Biochemist: The target is small ribosomal subunit protein uS10 from Fusobacterium nucleatum subsp. nucleatum: MASNKLRIYLKAYDHTLLDESAKRIAESAKKSGAIVAGPMPLPTKIRKYTVLRSVHVNKDSREQFEMRVHRRMIELVNSTDKAISSLTSVHLPAGVGIEIKQV

The starting antibody Fv, numbered sequentially along each chain, is: VH: QVQLQQSGPRLVRPSQTLSLTCAISGDSISTGGIAWSWIRQSPSRGLEWLGRTNFFNPVYNKYAVSVESRITVNPDTSRNQFTLQLNSVTPEDTALYYCARTVTKRLLGGYFDYWGQGTLVTVSS VL: QSALTQPASVSGSPGQSITISCTGTSSDVRSGLPIHWYQQHPDKAPKVLLYENSKRASGVSSRFSGSKSGNTASLTISGLQAEDQADYHCQSLTVNTRVVFGGGTKLTVL

Folding the sequences together gives this model.
Amino acid sequence: MASNKLRIYLKAYDHTLLDESAKRIAESAKKSGAIVAGPMPLPTKIRKYTVLRSVHVNKDSREQFEMRVHRRMIELVNSTDKAISSLTSVHLPAGVGIEIKQV
Amino acid sequence: QVQLQQSGPRLVRPSQTLSLTCAISGDSISTGGIAWSWIRQSPSRGLEWLGRTNFFNPVYNKYAVSVESRITVNPDTSRNQFTLQLNSVTPEDTALYYCARTVTKRLLGGYFDYWGQGTLVTVSS
Amino acid sequence: QSALTQPASVSGSPGQSITISCTGTSSDVRSGLPIHWYQQHPDKAPKVLLYENSKRASGVSSRFSGSKSGNTASLTISGLQAEDQADYHCQSLTVNTRVVFGGGTKLTVL
């Protein structure tokens, strides 16, 4: 029997926006009768970038920049079609990335 | 009035990279609740979504499984445009390519409210 | 197997009502996910007609209506006109936020 368990992964650079979005998703799913675990934090990912700087005449000049990607996970233990429909009404603000996996 | 203007080559040889550009006017690539997509159309497969980019962070890009090993969709905020790169093309990649604005304001919602004019790309020796 | 199934063609006479169906046939296209509809005239890009099952896009006539029951969505065109002759596509997301289109329906106005 295929699992109705869904894992909803959220990520953003703005952790306040991320937490607000995660809370709204979890509350919407709960109101539809789904069994919700989370929101729970996941390890923050650090992404590094290297940029050549034009202030140096030598081409070997480099700088590194870091960006923090905050992550949260919400699990719907028994996702019904009502729960899916309820989630589609949730507003997803700019800057929040989402990935949903059926487990 | 939002307009999406496409540019790029009409003929690409097998194994090369297909590159297309979509210039946006009447809107900003950084508009909230909006993502930017590439879609292609062929007689055998109909409409096929290829992928989208989210302005704030390329980590939020999503691609169709069928092309995810070969595709990149990149925003260019300085020129208010976004690009498609599809590597290692074969004749099966011959199609009419569209760019489209994706309304993503709702969870699990996503529809295309503005489309480019289309670019017919032929992959042939 | 297509994830969204549409009839290949539908026909009707001016003044009649016709309905085009779009059925989710994959576990990835859950019945709770919204369906969107596009109209495409020959040699033109698709244009959004209905979104979120039944909401009309700006400038779309009230002759176009949509509904959804279970895993089947319906586009209904009342008062059929010659200009309605076009291809019609349904579209949804999968639960993993990838996009799927139906195979398209060619509407012929007799």
């Amino acid at each position: 029997m295929a699992s109705n368990k869904l894992r909803i992964y959220l990520k953003a650079y703005d952790h306040t926006l991320l937490d607000e979005s995660a809370k709204r998703i979890a509350e919407s799913a709960k109101k539809s009768g789904a069994i919700v675990a989370g929101p729970m934090p996941l390890p923050t990912k650090i992404r590094k970038y290297t940029v050549l700087r034009s202030v140096h005449v030598n081409k070997d000049s480099r700088e590194q920049f870091e960006m923090r990607v905050h992550r949260r996970m919400i699990e719907l233990v028994n996702s019904t079609d009502k729960a899916i429909s309820s989630l589609t009404s949730v507003h997803l603000p700019a800057g929040v990335g989402i990935e949903i996996k059926q487990v | 009035q939002v307009q999406l203007q496409q540019s790029g080559p009409r003929l690409v040889r097998p194994s090369q990279t297909l590159s297309l550009t979509c210039a946006i006017s009447g809107d900003s690539i950084s508009t909230g609740g909006i993502a930017w997509s590439w879609i292609r159309q062929s007689p055998s497969r109909g409409l096929e979504w290829l992928g989208r980019t989210n302005f704030f962070n390329p980590v939020y890009n999503k691609y169709a499984v069928s092309v995810e090993s070969r595709i990149t969709v990149n925003p260019d905020t300085s020129r208010n445009q976004f690009t498609l790169q599809l590597n290692s093309v074969t004749p099966e990649d011959t199609a009419l390519y569209y760019c489209a604005r994706t309304v993503t304001k709702r969870l699990l919602g996503g529809y295309f409210d503005y489309w480019g004019q289309g670019t017919l790309v032929t992959v042939s020796s | 197997q297509s994830a969204l199934t549409q009839p290949a063609s539908v026909s009707g006479s001016p003044g009649q009502s016709i309905t085009i169906s779009c059925t989710g046939t994959s576990s990835d296209v859950r019945s709770g996910l919204p369906i969107h509809w596009y109209q495409q005239h020959p040699d033109k890009a698709p244009k959004v007609l209905l979104y979120e099952n039944s909401k009309r896009a700006s400038g779309v006539s009230s002759r176009f209506s949509g509904s959804k029951s279970g895993n089947t969505a319906s586009l209904t065109i009342s008062g059929l006109q010659a200009e309605d002759q076009a291809d019609y596509h349904c579209q949804s997301l999968t639960v993993n936020t990838r996009v799927v289109f139906g195979g398209g329906t060619k509407l012929t106005v007799l």

All structures and binding effects here are computed rather than measured, and may be mistaken.

How does VH R106K/VL N96T affect recognition of the target?

Structural biologist: Predicted recognition improves greatly. VH R106 only grazes the target from T88 to L92, whereas lysine rests against H91. Threonine at VL 96 likewise settles onto target I100, which asparagine merely brushes. Either could explain the gain, and both carry forward.

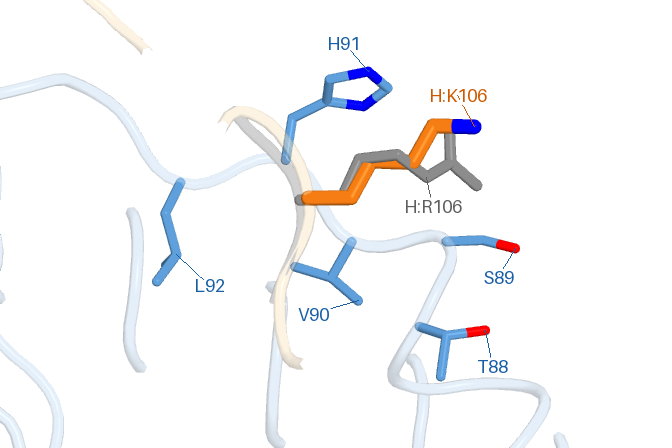
VH R106K near target T88 to L92, with the old side chain gray, the new one orange and target residues blue. Only one of the repeated predictions is pictured each time, with dashes for its possible hydrogen bonds; the text follows the consensus of the predictions, so the two can differ.

Biochemist: Does binding go down with VH N57L/VL R30L?

Structural biologist: Yes, it is predicted to fall below that of the best design so far. VH L57 gains contact with target Y13, G95 and V96, but VL L30, lying against target I84, loses arginine's hydrogen bonds to S79 and salt bridge with D81. That polar loss may outweigh the added packing.

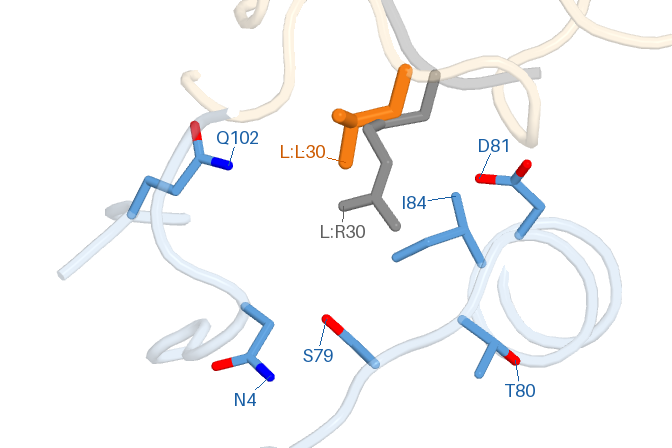
VL R30L near target S79, D81 and I84.

Biochemist: Does VH V59F favor or disfavor binding?

Structural biologist: It disfavors binding in the model. Valine skims target K11, while phenylalanine covers K11, A12, Y13, V69 and G97. However, VH K105 loses its backbone hydrogen bond to target L92, and VH L107 leaves target I25. The larger ring may shift the binder at CDR-H3's expense.

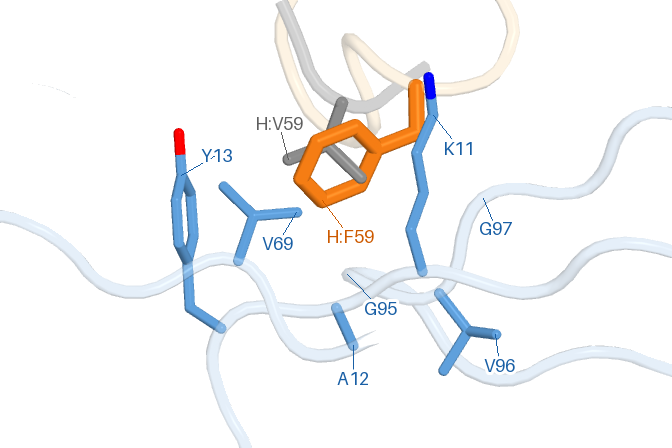
VH V59F near target K11, Y13, V69 and G97.

Biochemist: Is VH K106W/VL G32M a neutral change?

Structural biologist: No, it is predicted to be very detrimental. Beforehand, VH K106 lies against target H91, and VL G32 sits at the edge of the target's D81 to T88 helix. Added bulk might crowd either site, but this mutant cannot be placed reliably, so its contacts are unknown.

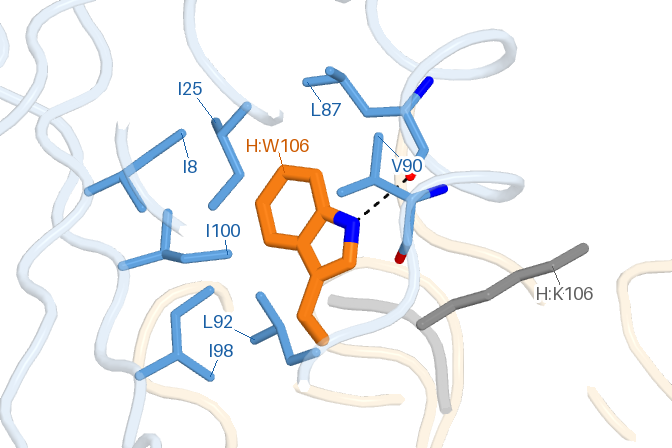
VH K106W near target I25, L87, V90 and L92, with the old binder overlaid on the new pose.

Biochemist: What happens to recognition with VH K105T/L107Q?

Structural biologist: Predicted recognition suffers badly, and no dependable binding arrangement emerges. VH K105 and L107 normally form backbone hydrogen bonds with target L92 and V90, respectively, and the leucine nestles among target I25, L87 and I98. Polar glutamine probably suits that hydrophobic pocket poorly, though threonine may contribute.

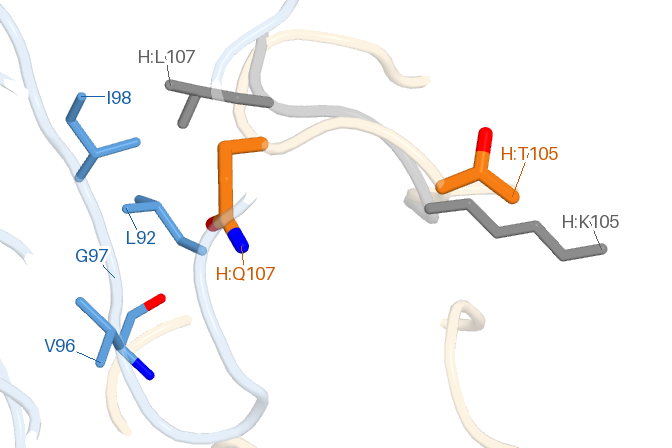
VH K105T/L107Q near target L92, V96 and I98, with the old binder overlaid on the new pose.

Biochemist: After VH Y60E/G109S, does binding drop?

Structural biologist: No, predicted binding rises, and both replacements stay. VH 60 gives up contact with target G97 and puts a negative charge near E99, which would normally repel it. Neither residue at VH 109 makes a lasting contact. The benefit may be indirect, since VH P58 now lies against target K11, A12 and Y13.

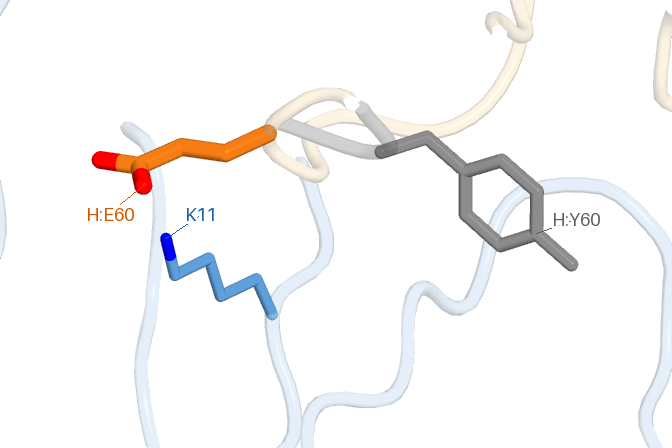
VH Y60E near target K11, with the old binder overlaid on the new pose.

Biochemist: Does VH T104V/L107I help or hinder binding?

Structural biologist: Neither, by prediction, so the pair is not kept. VH 104 has no steady partner before or after. Isoleucine at VH 107 keeps leucine's contacts with target I25, L87, L92 and I98 and its backbone bond to V90, adding some packing there. The pocket seems to accept either isomer.

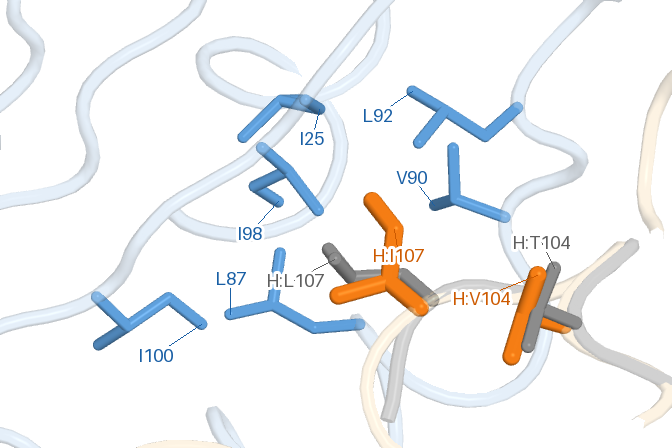
VH T104V/L107I with target I25, L87, V90, L92 and I98.

Biochemist: Is VH P58Q/VL R30T neutral for binding?

Structural biologist: No, it is modelled as detrimental. Glutamine at VH 58 hydrogen-bonds to target K11 but loses proline's contacts with A12 and Y13. Threonine at VL 30 offers target D81 a hydrogen bond in place of a salt bridge, and no longer reaches S79 or I84. Either loss could matter.

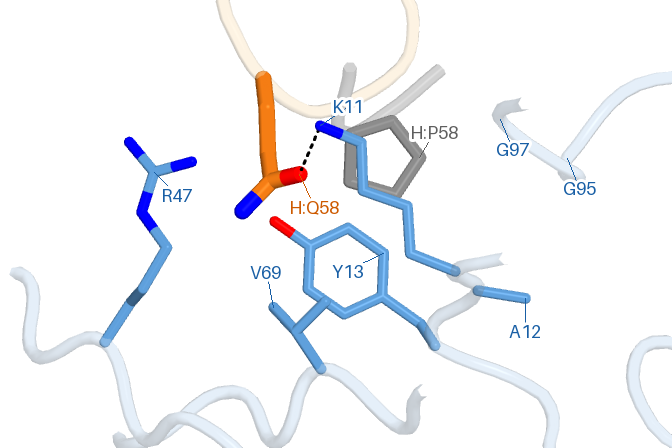
VH P58Q near target K11, A12, Y13 and V69.

Biochemist: How is recognition affected by VH T102E/L107I?

Structural biologist: It improves slightly in the prediction, and both carry forward. VH 102 has no stable target contact either way. VH I107 stays in the pocket, trading packing against target L87 for V90, while VH S109 gains a hydrogen bond to the backbone of target T88. Neither replacement can be credited alone.

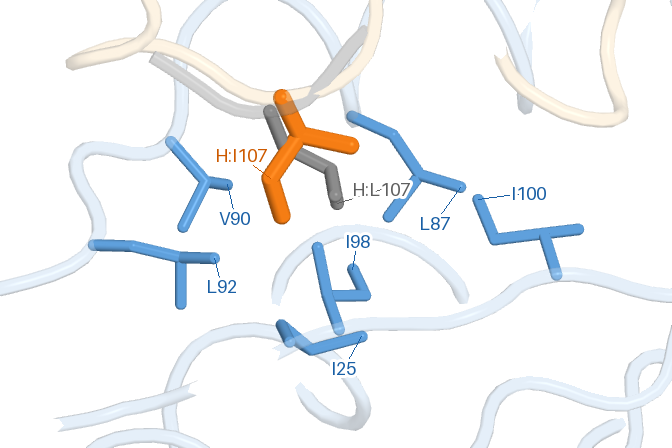
VH L107I near target I25, L87, V90, L92 and I98.

Biochemist: Does VL V95L/T96N lower binding?

Structural biologist: Yes, predicted binding falls sharply. VL 95 moves from target L6 to I84 and I100, gaining a backbone hydrogen bond, and VL 96 shifts from the fringe of target I100 to E99. Meanwhile VH P58 loses target K11 and A12, and VH K106 loses target H91. The local gains may unsettle the wider interface.

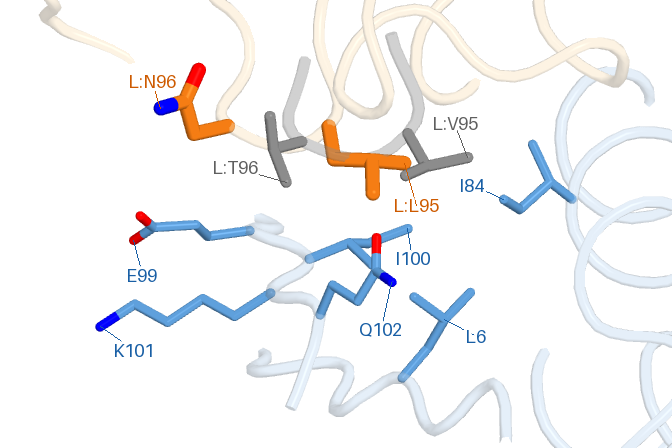
VL V95L/T96N near target L6, I84, E99 and I100.

Biochemist: Is VH E60V favorable or unfavorable?

Structural biologist: Neither, in the model, so glutamate stays. Its hydrogen bond to the backbone of target I98 gives way to valine resting on G97. This suggests that the negative charge is dispensable.

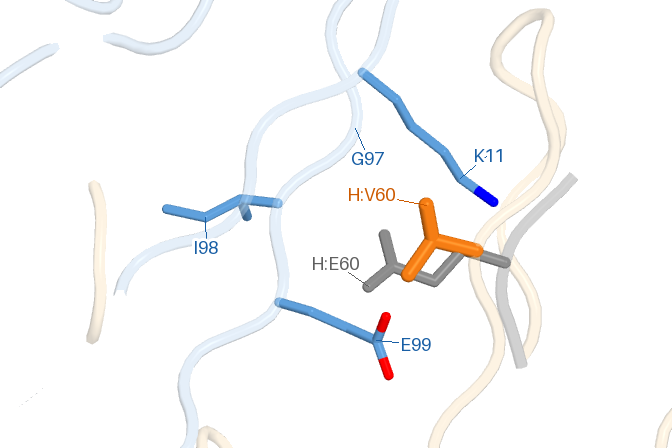
VH E60V near target G97, I98 and E99.

Biochemist: Is VH L108G a neutral replacement?

Structural biologist: No, it is expected to be highly detrimental. Leucine covers target I100, and with glycine the binder has no trustworthy placement. Removing the side chain probably costs hydrophobic contact and loosens the loop that presents VH I107.

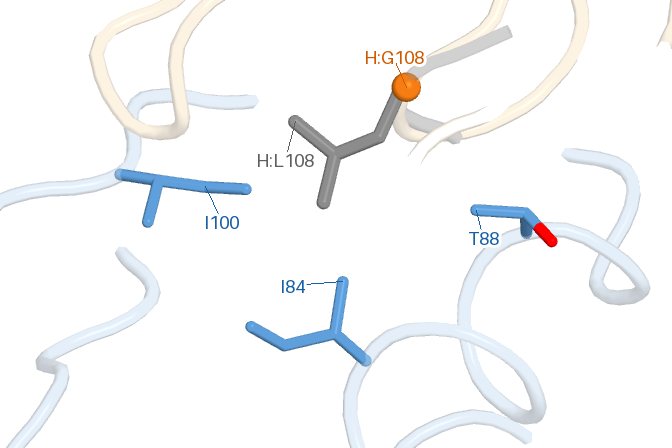
VH L108G near target I84, T88 and I100.

Biochemist: What does VH F56K do to recognition?

Structural biologist: Predicted recognition improves a little, and lysine is kept. It only brushes target Y13, whereas phenylalanine lies on A94 and G95. However, VH V59 gains target G97 and I98, and VH I107 gains target L87. Losing the ring may let those residues seat better.

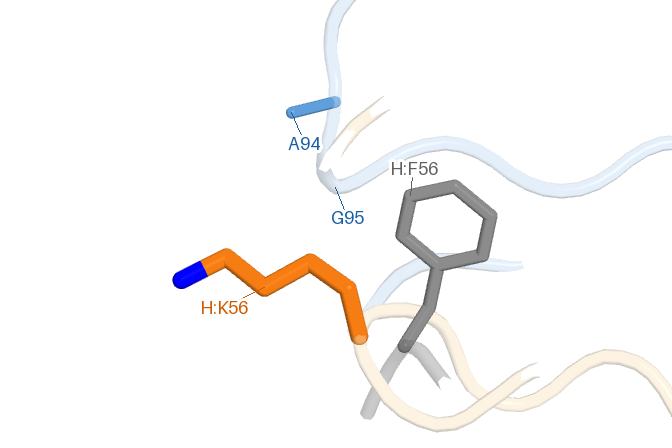
VH F56K near target A94 and G95.

Biochemist: Does binding decline with VH E60Y/VL T96Y?

Structural biologist: Yes, steeply, according to the prediction. VH Y60 loses the hydrogen bond involving target E99 and hardly meets V96 and G97. VL Y96 leans on target E99 and K101, where threonine makes only glancing contact. VH N57 and P58 also lose contacts, so the two rings may displace CDR-H2.

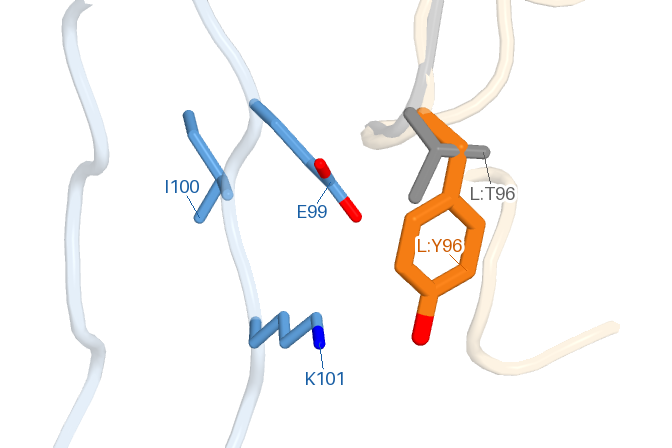
VL T96Y near target E99, I100 and K101, with the old binder overlaid on the new pose.

Biochemist: Does VH G32T work for or against binding?

Structural biologist: Against it, in the model. Threonine presses on target A94, which glycine scarcely reaches, but VH N57 loses target G95 and V96, and VH P58 loses target A12. A side chain here may prop the neighboring loop away.

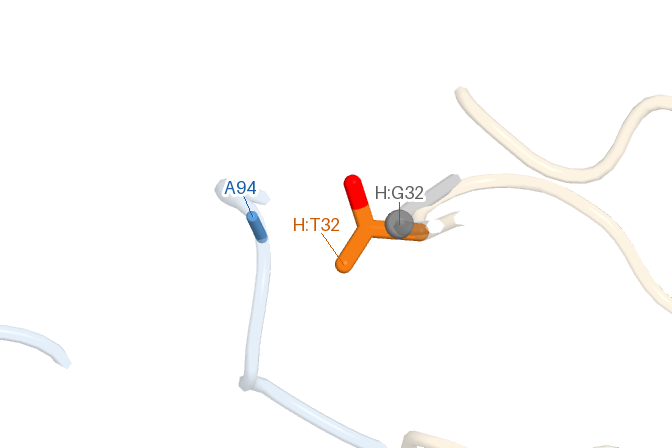
VH G32T near target A94.

Biochemist: Is VH K105Y neutral?

Structural biologist: Yes, it is predicted to be about neutral, and lysine remains. Tyrosine swaps a hydrogen bond to target H91 for packing against it, while the backbone bond with L92 survives. The main chain probably matters most here.

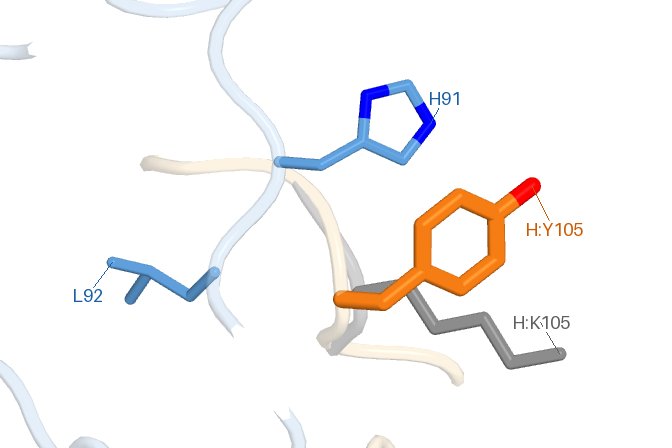
VH K105Y near target H91 and L92.

Biochemist: How well does the VH V59L mutant recognize the target?

Structural biologist: Predicted recognition is far poorer. Valine lies along target G97, I98 and E99, whereas leucine meets K11 and G97. VH N57 and P58 lose contacts, although VH K62 gains a salt bridge with target E99. Like phenylalanine, leucine may be too large for the loop to lie properly.

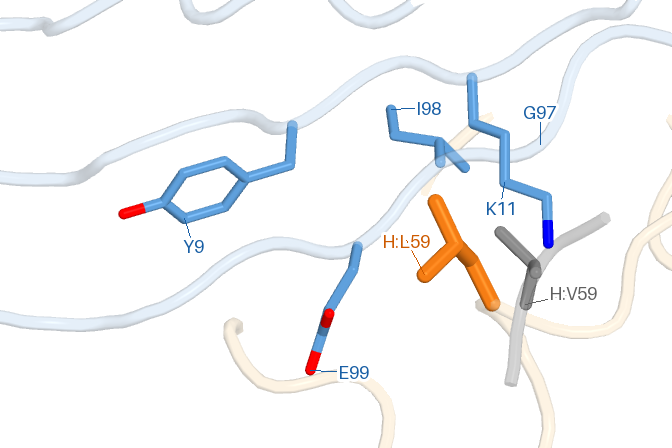
VH V59L near target K11, G97, I98 and E99.

Biochemist: Does binding weaken with VL G32A?

Structural biologist: No, computed binding stays about level, so glycine is retained. Alanine turns faint contacts with target D81, I84 and S85 into closer packing, while VL V95 loses target I84. There seems to be room for a methyl group, without net benefit.

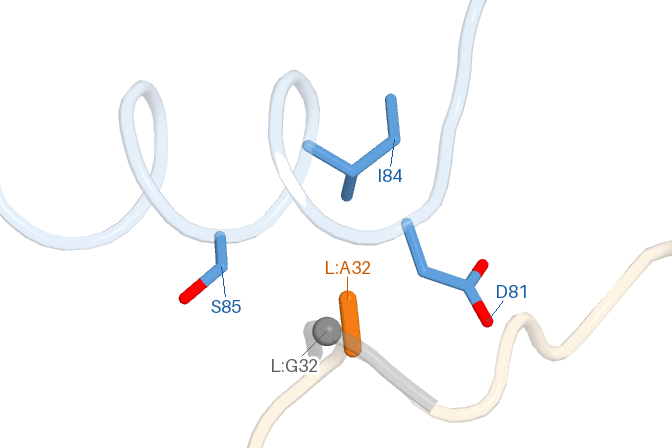
VL G32A near target D81, I84 and S85.

Biochemist: Which design ranks highest overall?

Structural biologist: The one carrying VH F56K/Y60E/T102E/R106K/L107I/G109S and VL N96T. It is predicted to bind far better than the start, with a confidently modelled interface: VH: QVQLQQSGPRLVRPSQTLSLTCAISGDSISTGGIAWSWIRQSPSRGLEWLGRTNFKNPVENKYAVSVESRITVNPDTSRNQFTLQLNSVTPEDTALYYCAREVTKKILSGYFDYWGQGTLVTVSS VL: QSALTQPASVSGSPGQSITISCTGTSSDVRSGLPIHWYQQHPDKAPKVLLYENSKRASGVSSRFSGSKSGNTASLTISGLQAEDQADYHCQSLTVTTRVVFGGGTKLTVL

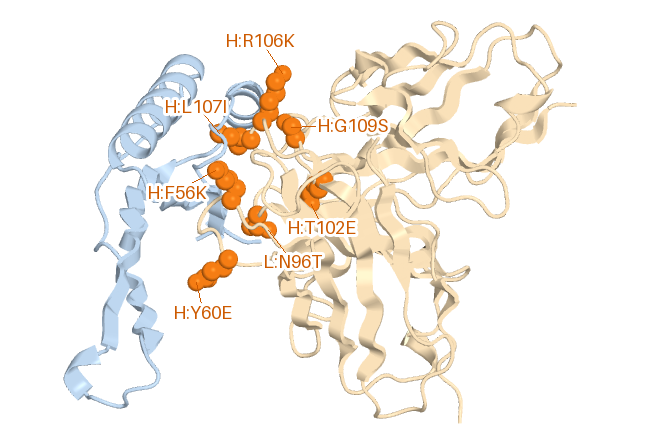
The whole final complex, with the target pale blue, the binder pale orange and side chains that differ from the start as orange spheres.

Biochemist: What does this target want from a binder?

Structural biologist: The predictions favor a hydrophobic CDR-H3 tip, with leucine or isoleucine at VH 107 among target I25, L87, V90, L92 and I98, and leucine at VH 108 over target I100. Backbone hydrogen bonds from VH 105 and 107 secure it to target L92 and V90.

On one flank they favor a long, positive arginine at VL 30 for target S79 and D81, with VL L33 and P34 against the target helix. On the other they favor compact VH P58 and V59, against target K11 to Y13 and G97 to E99, respectively. VH 60 accepts glutamate or valine, and VH 105 lysine or tyrosine.

They disfavor enlarging VH 59, threonine at VH 32 and glycine at VH 108. Paired replacements also argue, less certainly, against a polar VH 107, losing VL R30, or adding bulk at VH 106, VL 32, VL 95 or VL 96. Extra contact at one position often accompanies losses elsewhere, so the predictions reward side chains that let all the loops sit on the target together.